# Reading a Binding Interface: A Minibinder Against a Rubrerythrin Diiron-Binding Domain

The target is a rubrerythrin diiron-binding domain-containing protein from Planctomycetota, and the binder is a 65-residue minibinder.

Target sequence: MPTHDSRPRAEDRPDAAQPLPDAAHGRGSDKLLAIGAYGETVAAYRYLVLAEKASREDHRRAFADMADEEQGHKQRLQKLLAELYPQADFVLTPEDKERVVTGPRVIDVRNEASVAAAMQMILDTERKTAAFYAEHARQMPTAALRALFRELAEEGAEHYQRLREIARDLGMSDS

Starting binder sequence: RASSRRRRISRDDLDELLRILFDLARNGSSRRLIRAAIEFFMGESDVRLSEREIEDIIDFVLASR

Predicted starting complex, target first:
Amino acid sequence: MPTHDSRPRAEDRPDAAQPLPDAAHGRGSDKLLAIGAYGETVAAYRYLVLAEKASREDHRRAFADMADEEQGHKQRLQKLLAELYPQADFVLTPEDKERVVTGPRVIDVRNEASVAAAMQMILDTERKTAAFYAEHARQMPTAALRALFRELAEEGAEHYQRLREIARDLGMSDS
Amino acid sequence: RASSRRRRISRDDLDELLRILFDLARNGSSRRLIRAAIEFFMGESDVRLSEREIEDIIDFVLASR
Repeated sequence: MPTHDSRPRAEDRPDAAQPLPDAAHGRGSDKLLAIGAYGETVAAYRYLVLAEKASREDHRRAFADMADEEQGHKQRLQKLLAELYPQADFVLTPEDKERVVTGPRVIDVRNEASVAAAMQMILDTERKTAAFYAEHARQMPTAALRALFRELAEEGAEHYQRLREIARDLGMSDS
Repeated sequence: RASSRRRRISRDDLDELLRILFDLARNGSSRRLIRAAIEFFMGESDVRLSEREIEDIIDFVLASR
């Protein structure tokens, strides 16, 4: 996860009409945004790896499109985290990370041989992230954040289906 | 105070990161993938890099491949 730069705190936004007391609201929602952003960071990286390793042009395009989408999701979540919780500065636990990522705990930049192994990790991850967003959408404090989490859950389910189609093209077994 | 803040990158972390990035660059990976790998590494290793540090690392790796 990239380091959050100090953002201007004197933004032109009106004083937030709803109070977000530091102790009562920040604990759950800021962490949920950060967990989501972490998962999107991993997903974008993994899709870019697949886009560079796929041999079929249509599969390369599909992976690149999904990477673009995940990077957009990451940026939206990071922006909201910085805007709504400008003083949040914490490290996610391994348990937090496992909520949205399946795979080895060290960076696996490349399995030289196996698009299939990477796709299996990403299939499992997409299922996890869709479930994460769906399970936590109602906890979000605003209608906009609840809608965002529902949207991200739906997009995760869509990515899962697109990956299954690519897996079928490659002759992989059902996952 | 947050005692669990992301840590400054260590020499060992940087060495590991650079090995990964040079392998990507040697195989012709894009600047975009190299940046994504740095961000992935930061999240997995709980290390902090500034935007300038990230750009400097990318420039160094691409110039040296």

The structures discussed here, and the verdicts on binding drawn from them, were all computed; nothing was measured in the laboratory.

The starting binder met the target through its N-terminal loop and its first two helices. The site combined a greasy patch on the target's helices (Tyr45, Leu48, Val49) with charged residues around it: Glu52, Asp68, Lys74, Lys97 and Arg110. A target loop containing Asp89 and Val91 lay beside the binder's N-terminal loop. From the binder, Leu33, Ala36, Ala37 and Phe40 on helix 2 covered the greasy patch, while Arg5, Asp23, Arg32, Glu39 and Asp46 formed salt bridges around it. Each variant below was compared with the parent sequence, meaning the best design up to that point.

## 1. Arginine 5 to phenylalanine, glutamate 39 to arginine, arginine 48 to proline

Arginine 5 to phenylalanine, glutamate 39 to arginine and arginine 48 to proline — predicted effect on binding: much worse. In the parent sequence, Arg5 of the N-terminal loop formed a salt bridge with the target's Asp89, and Glu39 of helix 2 formed one with Lys74. Arg48, in a loop, had no lasting contact. None of the three replacements found a stable partner, and the binder settled in a different pose. Losing two charge pairs probably hurt, though the substitutions cannot be judged separately. The starting sequence remained the parent.

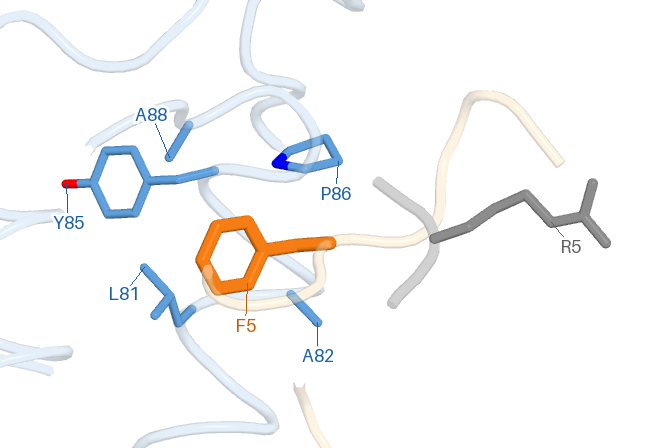
Arginine 5 to phenylalanine, with the old binder laid onto the new pose: old side chain gray, new one orange, and target residues Leu81, Ala82, Tyr85, Pro86 and Ala88 blue. These views use one predicted model apiece and draw its polar contacts as dashes; only those that persist from model to model count as bonds in the text.

## 2. Alanine 2 to tyrosine, glycine 43 to alanine

Were the binder to take on alanine 2 to tyrosine and glycine 43 to alanine, the predicted result would be an improvement in binding. Ala2, in the N-terminal loop, had made no lasting contact; Tyr2 lay against the target's Leu81, Ala82 and Phe90. At the end of helix 2, Gly43 gave up a backbone hydrogen bond to Lys97, and Ala43 rested on Tyr38 instead. Arg5 also reached Phe90 and Val91, while Asp46 lost its salt bridge with Lys97. The new aromatic surface at position 2 may have outweighed the losses. Both substitutions were carried forward into a new parent sequence.

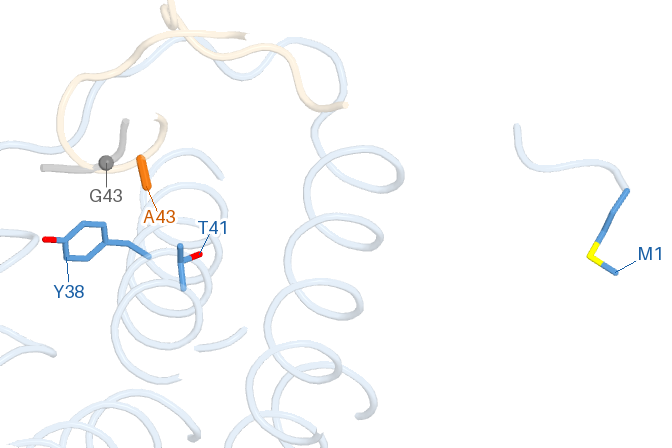
Glycine 43 to alanine, shown with target residues Met1, Tyr38 and Thr41.

## 3. Arginine 1 to glutamine, glutamate 44 to aspartate, serine 45 to histidine

The binder was changed by arginine 1 to glutamine, glutamate 44 to aspartate and serine 45 to histidine. What followed for binding, by prediction, was impairment. Position 1 only grazed Ala82 before and after, and position 45 touched nothing reliably in either form. Glu44, near the end of helix 2, had hydrogen-bonded to the target's Tyr38 and formed salt bridges with Lys97 and Arg105. Asp44 kept the hydrogen bond but lost both salt bridges, although Asp46 regained its own with Lys97. The lost charge pairs may have contributed. The parent sequence stood.

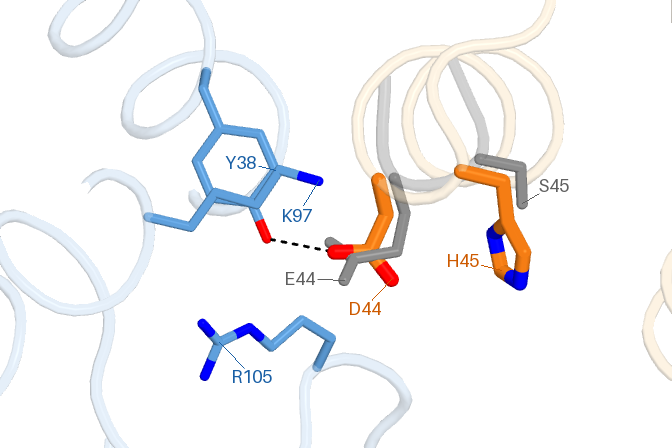
Glutamate 44 to aspartate and serine 45 to histidine, near target residues Tyr38, Lys97 and Arg105.

## 4. Serine 4 to proline, glutamate 44 to aspartate

Here serine 4 to proline and glutamate 44 to aspartate were examined together. Binding to the target was predicted to be essentially unaffected. Ser4, in the N-terminal loop, had only brushed Ala88 and Phe90, whereas Pro4 sat against Phe90, Val91 and Leu92. Asp44 again kept its hydrogen bond to Tyr38 and lost the salt bridges with Lys97 and Arg105. Asp46 gained a salt bridge with Lys97, but Arg5 no longer lay against Asp89 or Phe90. Gains and losses may simply have offset one another. The parent sequence was retained.

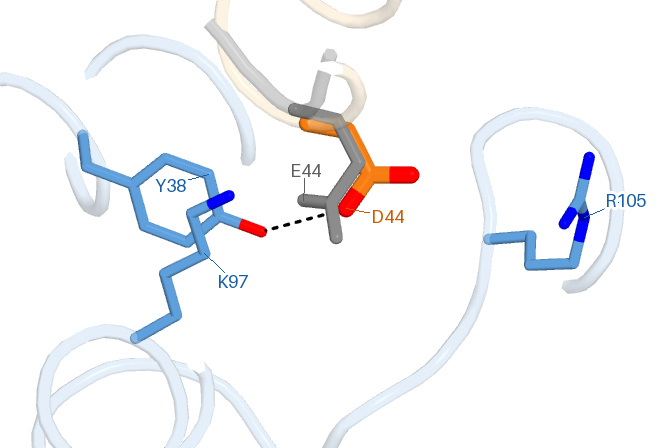
Glutamate 44 to aspartate, with target residues Tyr38, Lys97 and Arg105.

## 5. Arginine 6 to alanine, glutamate 44 to aspartate

Arginine 6 to alanine and glutamate 44 to aspartate — predicted effect on binding: worse. Position 6, in the N-terminal loop, had no dependable contact in either form. This time Asp44 preserved everything Glu44 had done: the hydrogen bond to Tyr38, the backbone hydrogen bond to Lys97 and the salt bridges with Lys97 and Arg105. The contacts therefore do not explain the decline. The parent sequence was unchanged.

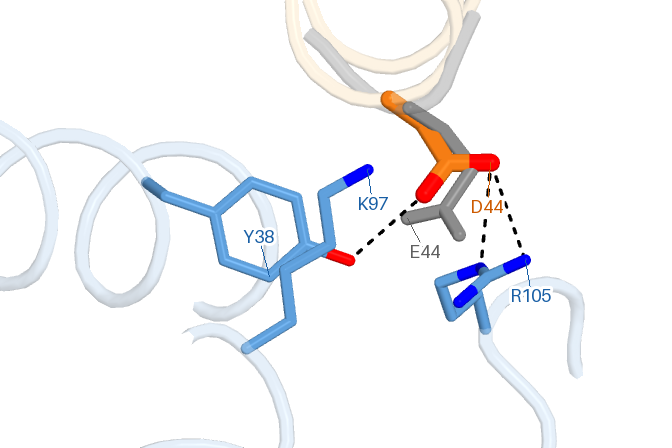
Glutamate 44 to aspartate in the variant that also altered position 6, with target residues Tyr38, Lys97 and Arg105.

## 6. Asparagine 27 to glutamine, glutamate 39 to threonine, glutamate 44 to lysine

Were the binder to take on asparagine 27 to glutamine, glutamate 39 to threonine and glutamate 44 to lysine, the predicted result would be a loss of binding. Gln27, on helix 1, gained a hydrogen bond to the target's Lys53. On helix 2, however, Thr39 could not replace the salt bridge between Glu39 and Lys74, and Lys44 lost the hydrogen bond to Tyr38 along with both salt bridges. A positive charge probably suited position 44 poorly, with Lys97 and Arg105 nearby. The parent sequence stayed in place.

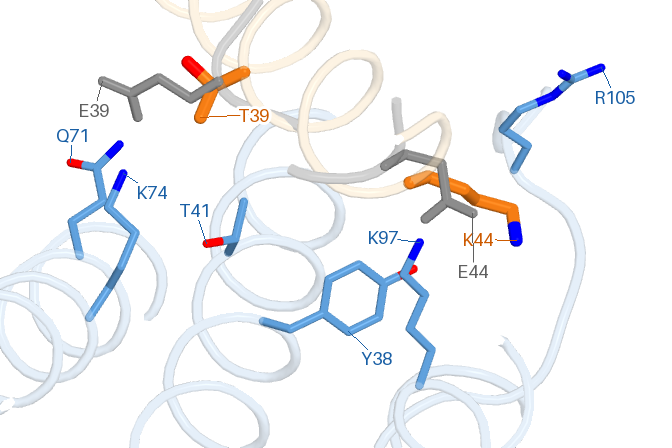
Glutamate 44 to lysine and glutamate 39 to threonine, with target residues Tyr38, Thr41, Gln71, Lys74, Lys97 and Arg105.

## 7. Phenylalanine 40 to tyrosine, phenylalanine 41 to proline, glutamate 44 to lysine

The binder was changed by phenylalanine 40 to tyrosine, phenylalanine 41 to proline and glutamate 44 to lysine. What followed for binding, by prediction, was severe impairment. All three positions lie on helix 2. Tyr40 stayed against the target's Val42 and Tyr45 and hydrogen-bonded to the backbone of Pro104, but left Arg105, Val106 and Ile107. Pro41 lost the contact Phe41 had made with Ile107. Lys44 placed like charge near Arg105, a likely contributor, though the three effects cannot be separated. The parent sequence was kept.

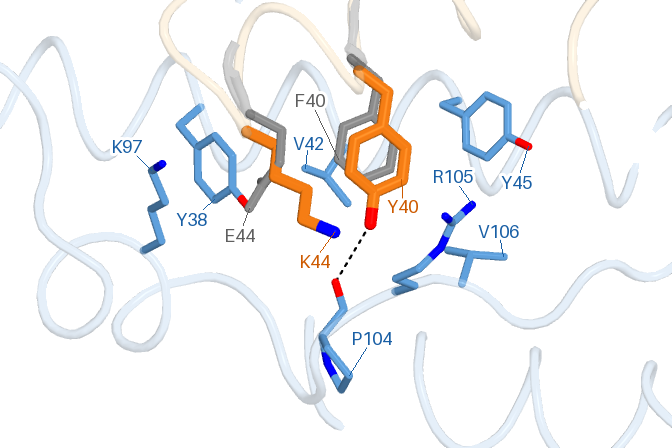
Phenylalanine 40 to tyrosine and glutamate 44 to lysine, with target residues Tyr38, Val42, Tyr45, Lys97, Pro104, Arg105 and Val106.

## 8. Tyrosine 2 to threonine, alanine 43 to glutamate

Here tyrosine 2 to threonine and alanine 43 to glutamate were examined. Binding to the target was predicted to be diminished. Tyr2 had covered Leu81, Ala82 and Phe90; Thr2 held on to none of them. Glu43 still rested on Tyr38 and added Thr41. The loss of tyrosine's broad aromatic surface is the likelier cause, although position 43 changed as well. The parent sequence remained.

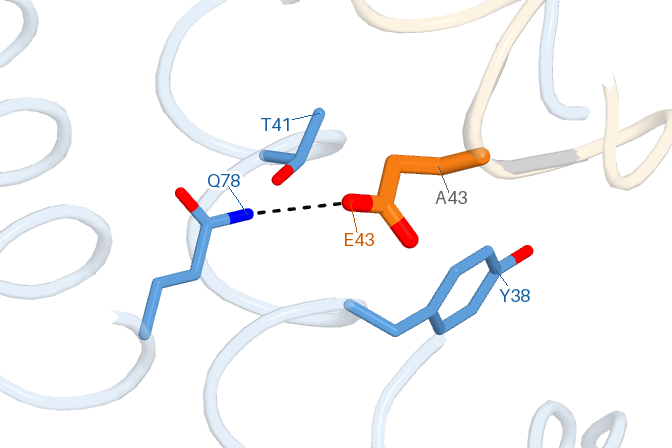
Alanine 43 to glutamate, beside target residues Tyr38, Thr41 and Gln78.

## 9. Alanine 36 to isoleucine, alanine 43 to leucine

Alanine 36 to isoleucine and alanine 43 to leucine — predicted effect on binding: much worse. Both positions are on helix 2. Ile36 lay against the target's Tyr45, just as Ala36 had, while Leu43 exchanged Tyr38 for Thr41. Elsewhere, Arg5 lost Phe90 and Val91, and Glu44 moved off Arg105. The bulkier side chains may have crowded a close-fitting surface, but which one mattered more is unknown. The parent sequence was not replaced.

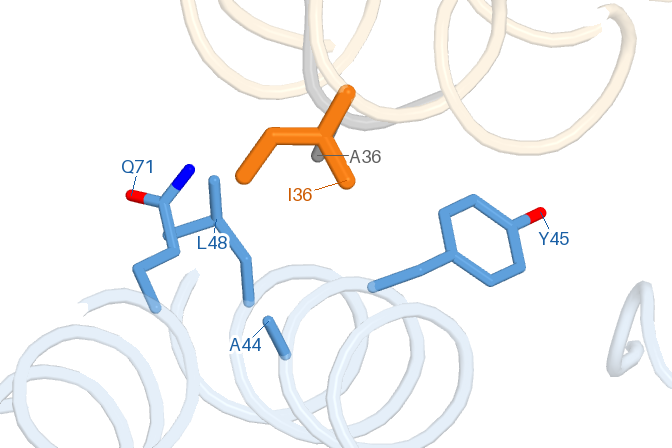
Alanine 36 to isoleucine, with target residues Ala44, Tyr45, Leu48 and Gln71.

## 10. Arginine 1 to threonine, leucine 33 to phenylalanine

Were the binder to take on arginine 1 to threonine and leucine 33 to phenylalanine, the predicted result would be a loss of binding. Thr1 settled against Ala82. On helix 2, Phe33 touched the same four target residues as Leu33: Tyr45, Leu48, Val49 and Glu52. Around them, Ser30 lost its side-chain hydrogen bond to Glu52, and Arg5 lost Phe90 and Val91. Phenylalanine's larger size may have disturbed the fit. The parent sequence continued.

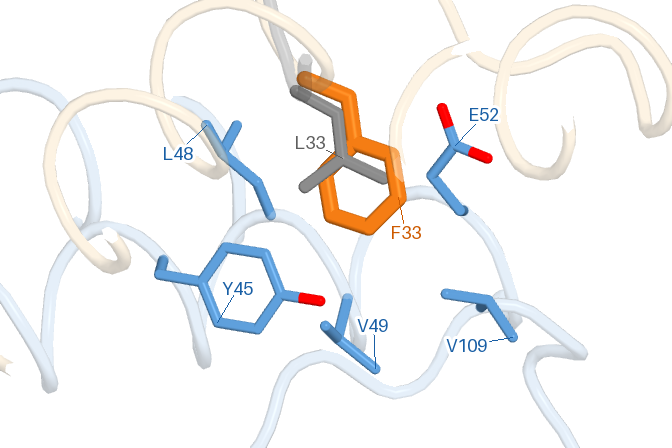
Leucine 33 to phenylalanine, with target residues Tyr45, Leu48, Val49, Glu52 and Val109.

## 11. Arginine 1 to serine, serine 29 to alanine

The binder was changed by arginine 1 to serine and serine 29 to alanine. What followed for binding, by prediction, was no net effect. Arg1 had grazed Ala82, and Ser1 merely grazed Pro86 and Ala88. Position 29, in the loop before helix 2, brushed Glu52 in both forms. Such marginal contacts probably left little to lose. The parent sequence was retained.

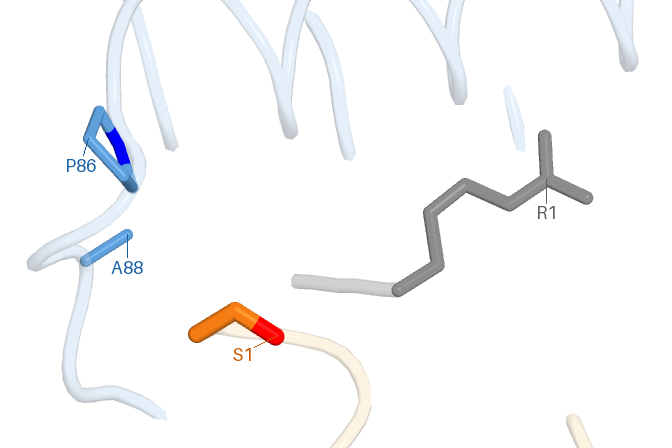
Arginine 1 to serine, the old binder laid onto the new pose, with target residues Pro86 and Ala88.

## 12. Tyrosine 2 to histidine, alanine 43 to threonine

Here tyrosine 2 to histidine and alanine 43 to threonine were examined. Binding to the target was predicted to be diminished. His2 gave up Leu81, Ala82 and Phe90 for a glancing touch on Pro86, and Arg5 also left Phe90. Thr43 kept Tyr38 and added Thr41. Histidine is smaller and more polar than tyrosine, which may have suited this greasy spot less well. The parent sequence stood.

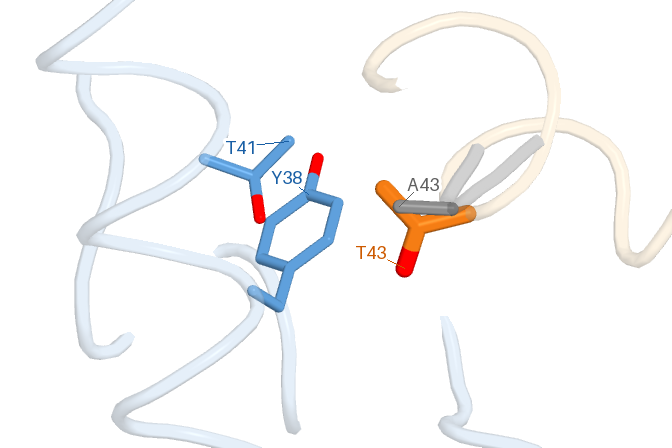
Alanine 43 to threonine, beside target residues Tyr38 and Thr41.

## 13. Isoleucine 20 to tyrosine, serine 29 to threonine, arginine 32 to glutamate

Isoleucine 20 to tyrosine, serine 29 to threonine and arginine 32 to glutamate — predicted effect on binding: worse. On helix 1, Tyr20 exchanged Ile107 for a hydrogen bond and close contact with Tyr45. Position 29 still only brushed Glu52. At the start of helix 2, Arg32 had formed a salt bridge with the target's Asp68; Glu32 stayed against Leu48 but set negative charge beside negative charge. That repulsion is a reasonable, though unisolated, explanation. The parent sequence was kept.

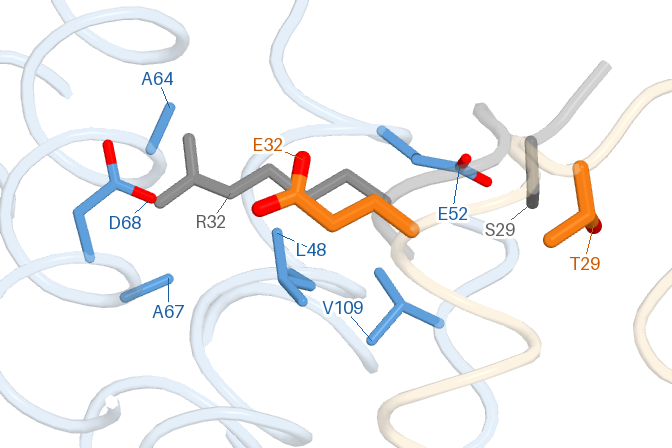
Arginine 32 to glutamate and serine 29 to threonine, with target residues Leu48, Glu52, Ala64, Ala67, Asp68 and Val109.

## 14. Serine 4 to proline, phenylalanine 40 to valine, glutamate 44 to aspartate

Were the binder to take on serine 4 to proline, phenylalanine 40 to valine and glutamate 44 to aspartate, the predicted result would be an improvement in binding. Pro4 lay against Ala34, Phe90, Val91 and Leu92, and neighboring Ser3 gained Ala88 and Phe90. Val40 kept Val42, Tyr45 and Arg105, gained Thr41 and released Val106 and Ile107. Asp44 held its salt bridge with Arg105 but not the one with Lys97, which Asp46 took up. The fourth variant had paired the changes at 4 and 44 on this same parent without benefit, so the gain points to valine 40, whose smaller size may have fitted better. All three substitutions were carried forward into a new parent sequence.

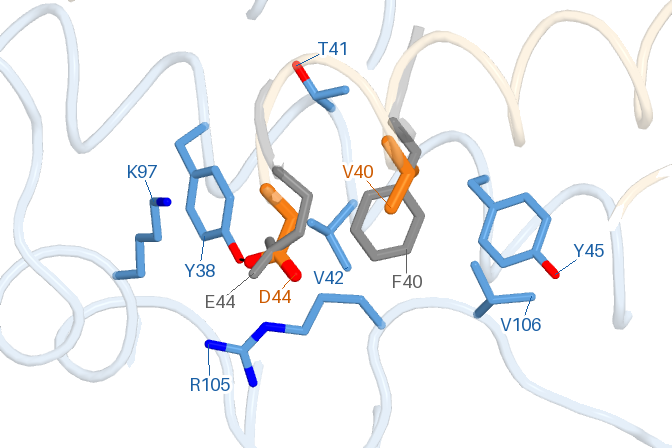
Phenylalanine 40 to valine and glutamate 44 to aspartate, with target residues Tyr38, Thr41, Val42, Tyr45, Lys97, Arg105 and Val106.

## 15. Arginine 1 to lysine, alanine 36 to aspartate, alanine 37 to glycine

The binder was changed by arginine 1 to lysine, alanine 36 to aspartate and alanine 37 to glycine. What followed for binding, by prediction, was no net effect. Lys1 lost only a faint touch on Pro86. Asp36 stayed against Tyr45, which Gly37 now merely grazed. Glu39 lost its salt bridge with Lys74, while Asn27 gained a hydrogen bond to the backbone of Val109. These changes may have balanced. The parent sequence remained.

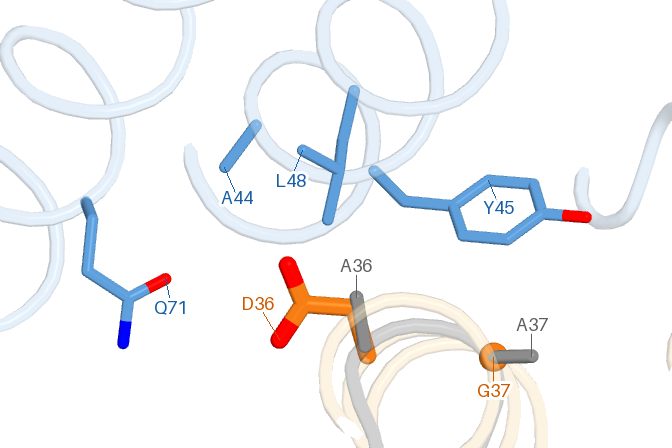
Alanine 36 to aspartate and alanine 37 to glycine, with target residues Ala44, Tyr45, Leu48 and Gln71.

## 16. Isoleucine 20 to phenylalanine, leucine 24 to tyrosine, arginine 32 to histidine

Here isoleucine 20 to phenylalanine, leucine 24 to tyrosine and arginine 32 to histidine were examined. Binding to the target was predicted to be essentially unaffected. On helix 1, Phe20 settled against Val106, and Tyr24 gained hydrogen bonds to Tyr45 and to the backbone of Ile107. His32 kept Leu48 but lost the salt bridge with Asp68. The new helix 1 contacts may have compensated for that loss. The parent sequence was retained.

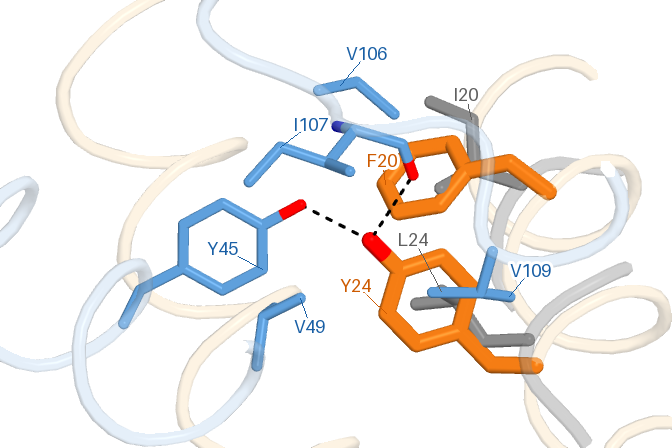
Leucine 24 to tyrosine and isoleucine 20 to phenylalanine, with target residues Tyr45, Val49, Val106, Ile107 and Val109.

## 17. Arginine 1 to alanine, proline 4 to serine, aspartate 46 to proline

Arginine 1 to alanine, proline 4 to serine and aspartate 46 to proline — predicted effect on binding: worse. Ser4 exchanged Ala34, Phe90, Val91 and Leu92 for a hydrogen bond to Asp89, and Ser3 lost its contacts with Ala88 and Phe90. Pro46, just after helix 2, touched Val91 but could not form the salt bridge with Lys97, which Asp44 picked up. Less greasy contact around position 4 may have mattered most, though the changes came together. The parent sequence stood.

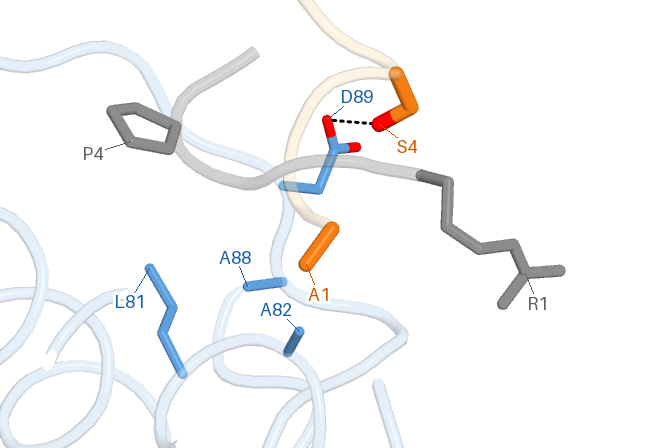
Proline 4 to serine and arginine 1 to alanine, the old binder laid onto the new pose, with target residues Leu81, Ala82, Ala88 and Asp89.

## 18. Arginine 32 to leucine, leucine 33 to glutamine, glutamate 39 to arginine

Were the binder to take on arginine 32 to leucine, leucine 33 to glutamine and glutamate 39 to arginine, the predicted result would be a severe loss of binding. Leu32 kept Leu48 but not the salt bridge with Asp68. Gln33 held Val49 and hydrogen-bonded to Glu52, yet left Tyr45 and Leu48. Arg39 lost the salt bridge with Lys74. Polar glutamine in a greasy patch and two missing charge pairs plausibly acted together. The parent sequence was unchanged.

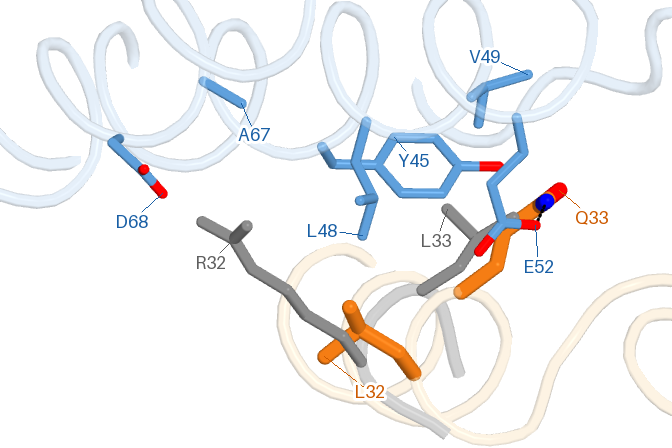
Leucine 33 to glutamine and arginine 32 to leucine, with target residues Tyr45, Leu48, Val49, Glu52, Ala67 and Asp68.

## 19. Proline 4 to valine, serine 30 to lysine, arginine 32 to tyrosine

The binder was changed by proline 4 to valine, serine 30 to lysine and arginine 32 to tyrosine. What followed for binding, by prediction, was impairment. Val4 kept only Phe90 of Pro4's four partners, and Ser3 lost Ala88. Lys30 retained the backbone hydrogen bond to Glu52 but not the side-chain one. Tyr32 stayed on Leu48 without the salt bridge to Asp68. The loss of that charge pair may have contributed. The parent sequence was kept.

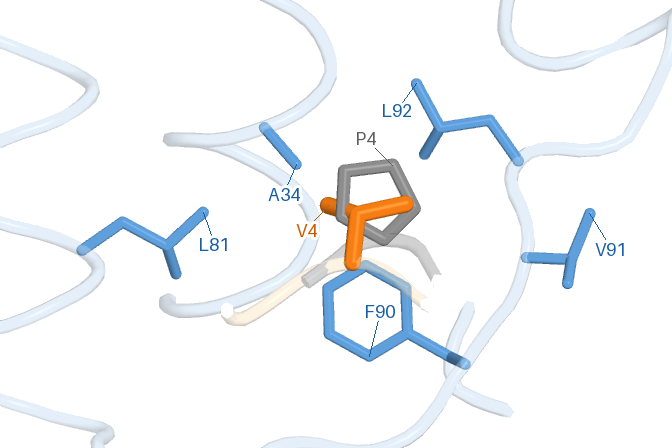
Proline 4 to valine, with target residues Ala34, Leu81, Phe90, Val91 and Leu92.

## The best design

The parent sequence from the fourteenth variant was therefore the overall best, and was predicted to bind far better than the starting binder. It carries tyrosine 2, proline 4, valine 40, alanine 43 and aspartate 44.

Final binder sequence: RYSPRRRRISRDDLDELLRILFDLARNGSSRRLIRAAIEVFMADSDVRLSEREIEDIIDFVLASR

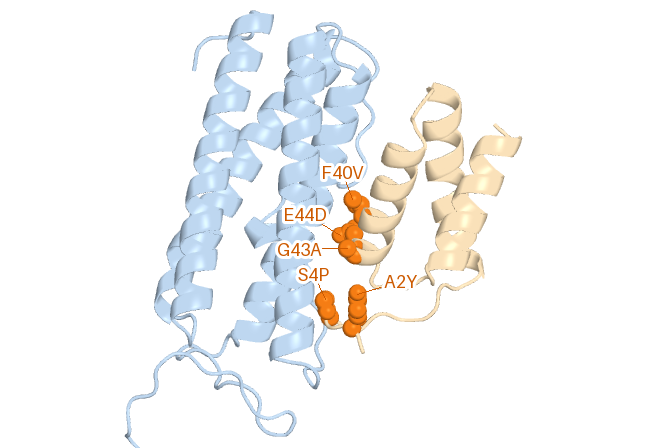
The whole final complex, with the target pale blue, the binder pale orange, and the side chains that differ from the start shown as orange spheres.

## What this target wants from a binder

The predictions favor a greasy center on helix 2. Leucine 33 belongs against Tyr45, Leu48 and Val49; phenylalanine and glutamine there both appeared in weaker variants. Valine at position 40 has the clearest support of any substitution. Alanine suits position 43, where glutamate, threonine and leucine all accompanied losses, though never alone.

Around that center, the predictions favor matched charges: arginine 5 toward Asp89, arginine 32 toward Asp68, glutamate 39 toward Lys74, and acids at 44 and 46 near Lys97 and Arg105. Lysine at 44 is best avoided, while the choice between aspartate and glutamate there remains unsettled. The pairs at 32 and 39 look helpful rather than indispensable, since each was lost once without a predicted penalty when other contacts were gained.

In the N-terminal loop, the predictions favor tyrosine at 2 and proline at 4, both lying against greasy target residues, although neither was tested alone. Position 1 appears to matter little. What to avoid, then, is reversed charge beside a charged partner, polar replacements in the greasy center, and added bulk where helix 2 lies close to the target.